# Pairing a minibinder with a strand of a calcineurin-like phosphoesterase domain

A site that combines a β-strand, hydrophobic side chains and polar loops poses a mixed chemical problem. A binder must satisfy backbone hydrogen bonds, cover nonpolar surface and accommodate nearby charges, all with one fold. Here that site belongs to a calcineurin-like phosphoesterase domain-containing protein from an unclassified Paenibacillus, and the binder has 92 residues. The structures and effects on binding are estimates from structure prediction, and none has been measured.

Target sequence: MSSLFALLYEDDEFVYTHAGLNPHEPLHQQNRSILWMSESDFYSIPRSILQRLTDNKPIVHGHTPVERIYFDGVRLNCDMGSNTYSIKEERGLGLVNVRELTYIVYKTALKKMETRNVNRM

Starting binder: RPSIFVLNVSASGPTPVTVVVPLPDDDPEERERRREEILRRFAEAQERYPDDVAGLARAAALILRAVVPGLSPDDVEIDADLTPEERRRVRR

A model of the two together, with the target as the first chain:
Amino acid sequence: MSSLFALLYEDDEFVYTHAGLNPHEPLHQQNRSILWMSESDFYSIPRSILQRLTDNKPIVHGHTPVERIYFDGVRLNCDMGSNTYSIKEERGLGLVNVRELTYIVYKTALKKMETRNVNRM
Amino acid sequence: RPSIFVLNVSASGPTPVTVVVPLPDDDPEERERRREEILRRFAEAQERYPDDVAGLARAAALILRAVVPGLSPDDVEIDADLTPEERRRVRR
Repeated sequence: MSSLFALLYEDDEFVYTHAGLNPHEPLHQQNRSILWMSESDFYSIPRSILQRLTDNKPIVHGHTPVERIYFDGVRLNCDMGSNTYSIKEERGLGLVNVRELTYIVYKTALKKMETRNVNRM
Repeated sequence: RPSIFVLNVSASGPTPVTVVVPLPDDDPEERERRREEILRRFAEAQERYPDDVAGLARAAALILRAVVPGLSPDDVEIDADLTPEERRRVRR
């Protein structure tokens, strides 16, 4: 019994999306194209444009996996490639505390957990 | 105020299952144990449902309910690329 969101979810502090946001549409008029936005396309959007779009709320997203999570002041990618990387030892599940900017990664093939800080830029 | 946690579980297909859940800001040892248990159970669920996004989303909801006592269904958001019918089934 859990709430489900279709494209994006917004709380008082964050915007949560799968991959990215279309900077040419208001936040409430986003469509399914944002589900497949590439990391390069999303990260090419100027920070100030995204900040205006989200009323300065950081954007929590995934889709393109990262080896270490970083936060650039606007975007926080939480995808650690749990079924994406072909090399199983690279696959991880990240449980990310988005307020404290810390996370635990579980390297599933290695059965190893590590606590890390989100890299800040 | 409770900590907000995000977990992104990759599945086959274009969209993974993403979970947004508030976890209690309680005793540090219990908090750490709960986080580890969530990760272990999600890893097991992914092994069981590697290509089944709806099954994985349902498993995610059940795991959180089992591991986080007192968790309101309204406090958890699960994003998965599901049909409207599949979404209704997961909410049960």

Initially, the binder's first strand pairs with the target backbone at Val96 and Val98, while its first helix lies across target Leu93, Leu95, Ile104, Tyr106 and Met113. Each round mutates the working design, meaning the best so far, which at first is the starting binder.

## Round 1: Ser3Asp

Binder Ser3, in the loop before the first strand, hydrogen-bonds to target Asn97. The Ser3Asp variant is predicted to bind more strongly than the starting design and becomes the working design. Aspartate keeps the hydrogen bond and also packs against Asn97. Its carboxylate may suit that amide well enough to offset the like charge of target Glu100 nearby.

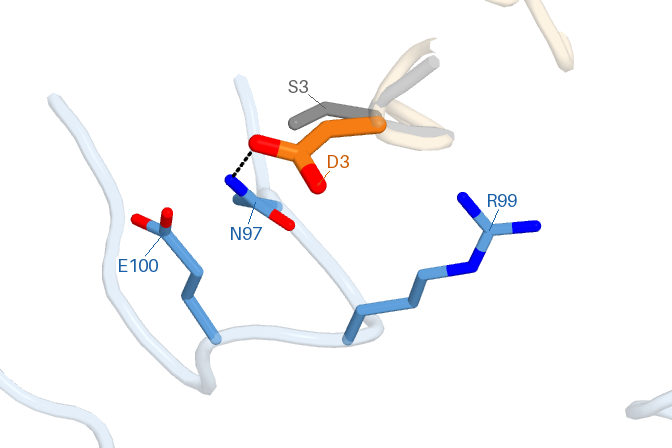
Ser3Asp beside target Asn97, Arg99 and Glu100, with the old side chain gray, the new one orange and target residues blue. Here and below, any dashes link polar atoms that lie close in one sampled model; the text goes by what most predictions agree on, which may be fewer bonds.

## Round 2: Asp79Glu

Binder Asp79, on the third strand, grazes target Ala6 and His18. With Asp79Glu, computed affinity is essentially unchanged, and the mutation is not kept. The longer side chain reaches target Phe5, apparently to little benefit.

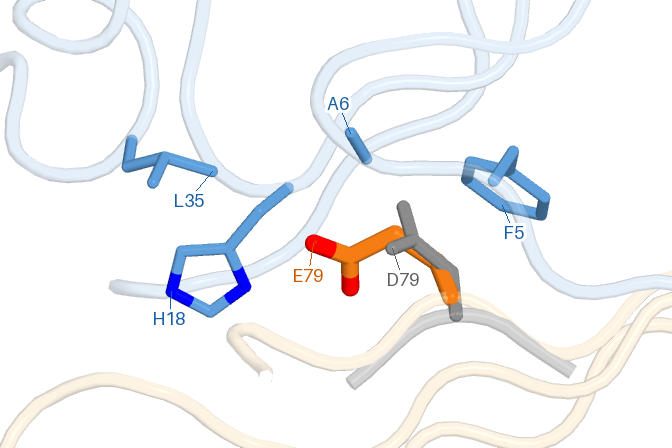
Asp79Glu with target Phe5, Ala6, His18 and Leu35.

## Round 3: Asp3Val/Pro16Arg/Ala43Val

In the binder, Asp3 bonds to target Asn97, loop residue Pro16 brushes target His18, and Ala43 of the first helix rests on target Tyr106. Prediction places the triple variant below the working design, which stands. Val3 cannot hydrogen-bond through its side chain and nearly leaves Asn97, while Arg16 and Val43 make much the same contacts as their predecessors. The lost bond is a plausible cause, though it is not isolated.

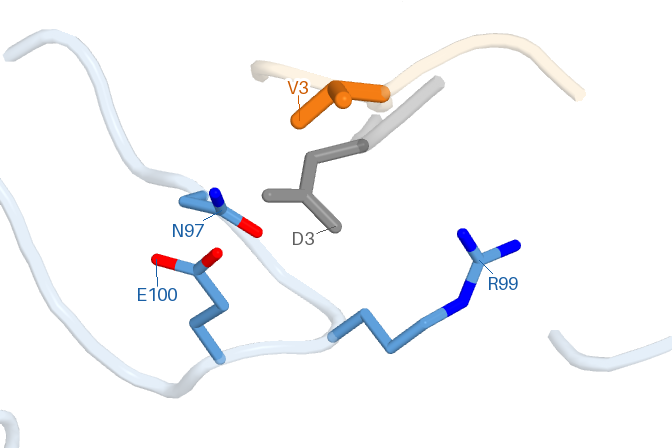
Asp3Val with target Asn97, Arg99 and Glu100.

## Round 4: Asp75Glu

Binder Asp75 occupies a loop with no lasting target contact. The Asp75Glu variant is modelled as an equivalent binder and is set aside. Glutamate also stays clear of the target, so keeping the charge while adding length presumably matters little.

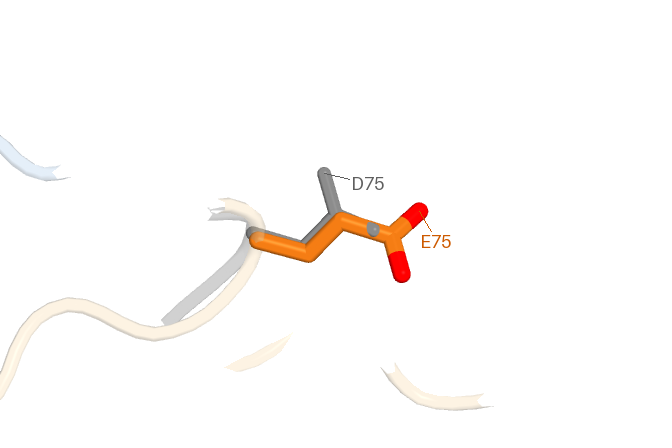
Asp75Glu, with no target residue close enough to draw.

## Round 5: Pro16Arg

Binder Pro16, at the fringe of target His18, now changes alone. Pro16Arg brings no appreciable change in predicted affinity and is not retained. Arginine packs against and hydrogen-bonds to His18, but neighbouring binder Thr15 loses its target contacts, perhaps cancelling the gain. This directs suspicion for round 3 toward the other two mutations.

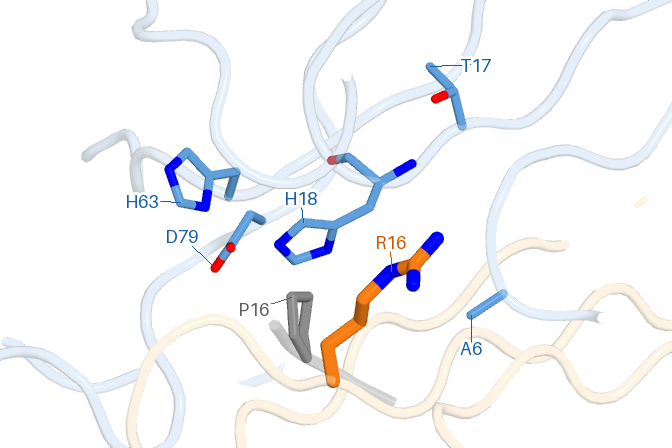
Pro16Arg with target residues including Thr17, His18 and His63.

## Round 6: Pro84Phe

Binder Pro84, in the third helix, has no persistent contact with the target. The calculation ranks Pro84Phe below the working design, and proline stays. Phenylalanine finds no partner either, so local contacts do not explain the loss. Proline may help to start this helix.

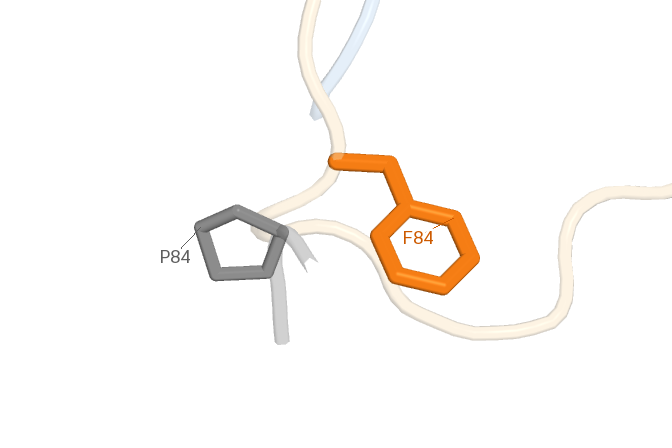
Pro84Phe, with the old binder laid onto the new pose and no target residue near enough to draw.

## Round 7: Ile4Ser

Binder Ile4, on the first strand, pairs backbone to backbone with target Val98 and packs against Val98 and Arg99. The Ile4Ser variant is predicted to be a far weaker binder and is rejected. The backbone bond survives, but the packing disappears. Strand pairing here probably needs a fitting hydrophobic side chain to shield it from water.

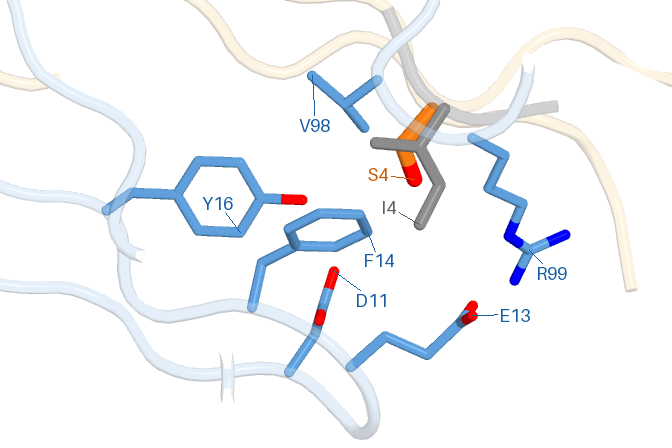
Ile4Ser with target residues including Tyr16, Val98 and Arg99.

## Round 8: Phe42Leu

Binder Phe42, in the first helix, makes only glancing contact with target Leu93. The binder carrying Phe42Leu shows a computed loss of affinity, so phenylalanine remains. Leucine touches Leu93 just as lightly, leaving no local explanation. The larger ring may support the binder's own core.

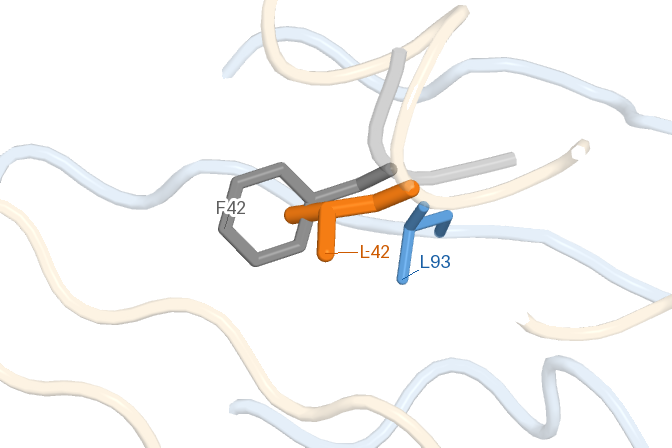
Phe42Leu beside target Leu93.

## Round 9: Phe5Leu

Binder Phe5 lies along target Leu95, Val96 and Asn97. Modelling puts Phe5Leu below the working design, and it is discarded. Leucine keeps Leu95 and Asn97 but loses Val96, suggesting that a broad ring covers this strand better than a smaller aliphatic group.

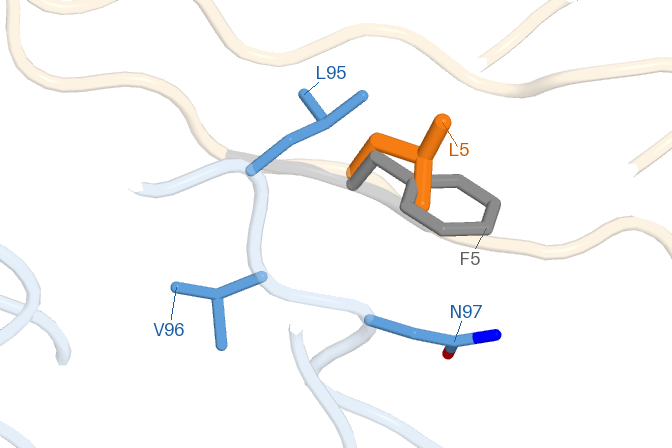
Phe5Leu against target Leu95, Val96 and Asn97.

## Round 10: Phe5Gln/Leu7Met/Asn8Gly

Along the binder's first strand, Phe5 covers target Leu95 through Asn97, Leu7 meets target Leu95, and Asn8 packs against target Cys78 and Asp79. This variant is expected to bind more weakly than the working design and is dropped. Gln5, like leucine before it, misses Val96. Met7 adds target Leu93, whereas Gly8 retains only faint contacts. Both the missing ring and glycine's flexibility could contribute.

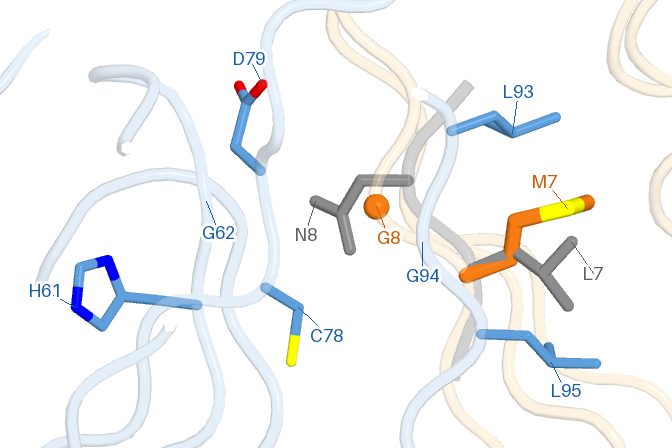
Asn8Gly and Leu7Met with target residues including Cys78, Asp79, Leu93 and Leu95.

## Round 11: Arg87Tyr

Binder Arg87, in the third helix, packs against target Leu4 and Ala6. Arg87Tyr lowers predicted affinity relative to the working design and is not adopted. Tyrosine holds no steady contact here, and arginine's long, flexible chain seems better able to follow this target loop.

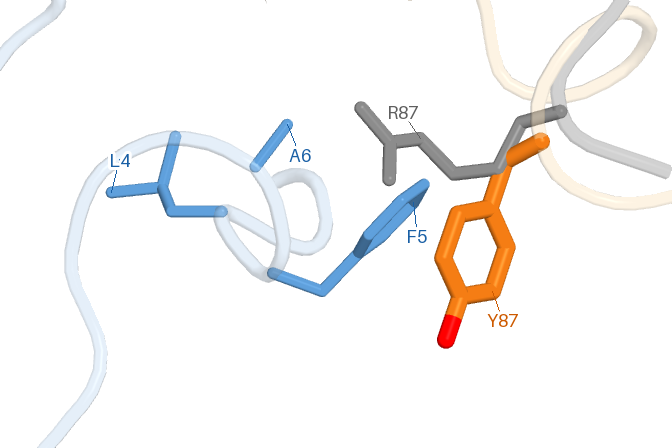
Arg87Tyr near target Leu4, Phe5 and Ala6.

## Round 12: Glu47Trp

Binder Glu47, in the first helix, does not consistently touch the target. Glu47Trp is computed to be level with the working design, which is unchanged. Even the large indole finds no stable partner, so the position probably lies outside the interface.

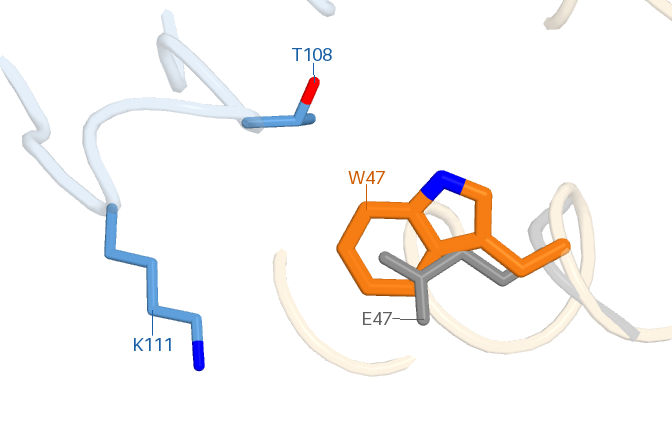
Glu47Trp with target Thr108 and Lys111.

## Round 13: Arg1Leu/Glu77Asn/Arg87Leu

Binder Arg1 forms a salt bridge with target Glu13 and packs against target Arg99. Binder Glu77, on the third strand, meets target Tyr9, and binder Arg87 meets target Leu4 and Ala6. The combined variant is a weaker binder in the prediction and is not carried forward. Asn77 gains a hydrogen bond to Tyr9, but Leu1 forfeits the salt bridge and Leu87 merely skims target Phe5. Removing either arginine could account for the decline.

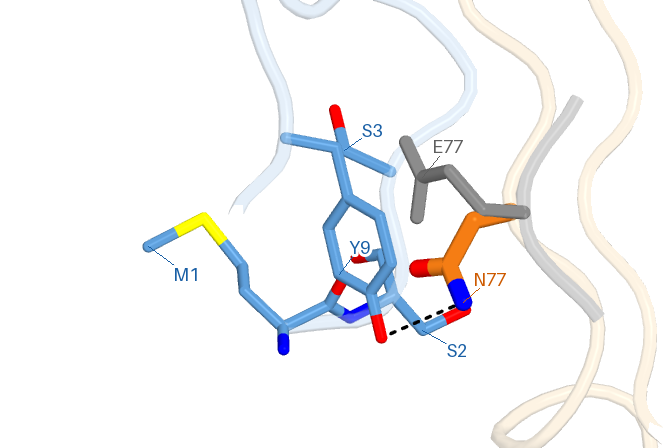
Glu77Asn with target Met1, Ser2, Ser3 and Tyr9.

## Round 14: Ser10Glu/Arg31Ala/Glu32Arg

Binder Ser10, in the loop after the first strand, hydrogen-bonds to target Ser82 and packs against Ser82 and Asn83. In the binder's first helix, Arg31 has no steady contact and Glu32 grazes target Ile104 and Thr115. Together the mutations give a predicted gain in affinity, and all three enter the working design.

Glu10 keeps a backbone bond to target Ser82 and packs against Gly81 and Asn83. It also hydrogen-bonds to the backbone of Asn83 and Thr84 and to the Thr84 side chain. Ala31 and Arg32 hold no target contacts, while binder Asp3 gains a salt bridge with target Arg99. A carboxylate cradled by loop donors is a likely explanation, despite the like charge of target Asp79, but no variant separates the three mutations.

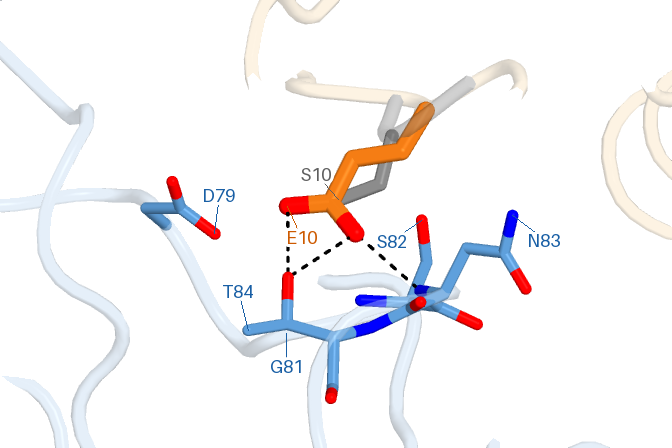
Ser10Glu with target Asp79, Gly81, Ser82, Asn83 and Thr84.

## Round 15: Asp3Thr/Ile4Trp/Glu10Tyr

Binder Asp3 engages target Asn97 and Arg99, binder Ile4 packs against target Val98 and Arg99, and binder Glu10 grips the target's Gly81–Thr84 loop. The model places this variant below the updated working design, and it is rejected. Thr3 still touches Asn97 but loses the hydrogen bond and salt bridge. Trp4 keeps only the backbone pairing, hinting that bulk cannot substitute for shape. Tyr10 leaves the loop for target His18 and Asp79. Any of these changes might be responsible.

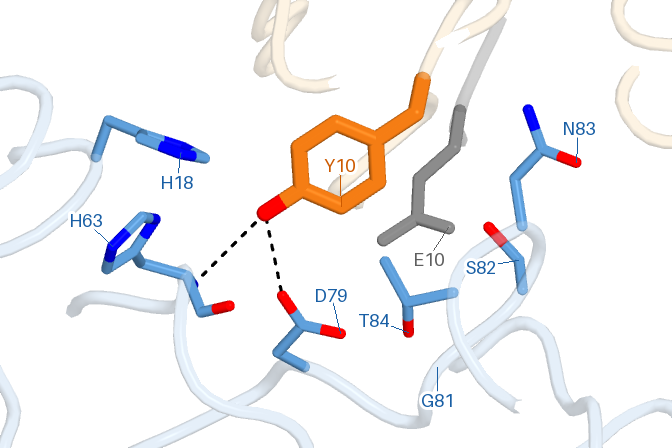
Glu10Tyr with target residues including His18, Asp79, Ser82 and Thr84.

## Round 16: Ala11Leu

Binder loop residue Ala11 lightly touches target Asn83. The Ala11Leu variant is predicted to bind about as well as the working design, so alanine stays. Leucine is equally peripheral, probably because this polar loop offers it little to bury against.

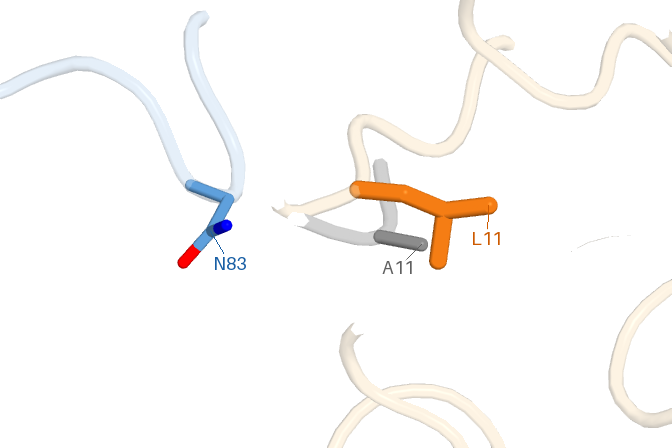
Ala11Leu beside target Asn83.

## Round 17: Arg35Ala/Asp79Glu/Arg87Tyr

Binder Arg35, in the first helix, packs against target Leu95 and Ile104. Binder Asp79 grazes target Ala6, and binder Arg87 now hydrogen-bonds to the backbone of target Leu4. The variant shows a large loss of computed affinity and is discarded. Ala35 scarcely reaches its former partners, and Tyr87 packs against Leu4 without the hydrogen bond. Glu79 contacts target Leu8 and Tyr9, bonding to the latter's backbone. Since Asp79Glu alone was neutral and Arg87Tyr unfavorable on an earlier background, uncovering the hydrophobic patch at binder position 35 may deepen the loss.

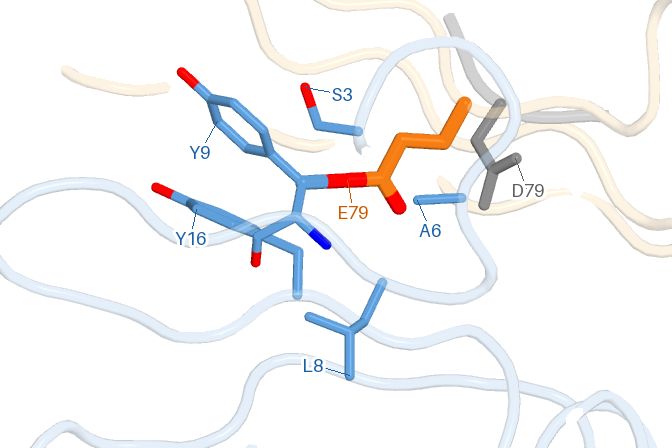
Asp79Glu with target Ser3, Ala6, Leu8, Tyr9 and Tyr16.

## The resulting design

The best design comes from round 14 and carries Ser3Asp/Ser10Glu/Arg31Ala/Glu32Arg. It is predicted to bind far better than the starting binder, with a confidently modelled interface.

Final binder: RPDIFVLNVEASGPTPVTVVVPLPDDDPEEARRRREEILRRFAEAQERYPDDVAGLARAAALILRAVVPGLSPDDVEIDADLTPEERRRVRR

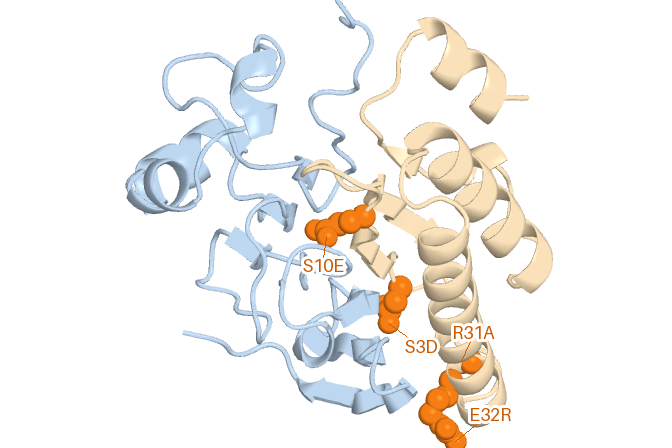
The final complex, with the target pale blue, the binder pale orange and side chains that differ from the start as orange spheres.

## What the target asks of a binder

The predictions favor a hydrophobic binder strand paired with target Val96 and Val98. Isoleucine suits binder position 4, and phenylalanine suits position 5. Binder Val6 and Leu39 also pack broadly, against the target's Tyr16 region and Leu95 patch respectively, although neither was varied.

At the strand's ends, the models favor carboxylates: binder Asp3 beside target Asn97 and Arg99, and, less certainly, binder Glu10 in the target's Gly81–Thr84 loop. Arginine is preferred at binder position 87 and, on evidence from combined mutations only, at positions 1 and 35.

The predictions argue against shrinking binder Ile4 or Phe5, or removing these charged side chains. They also caution against replacing binder Phe42 or Pro84, despite their minimal target contact. The larger side chains tried at binder positions 11, 16, 47, 75 and 79 offer no computed advantage.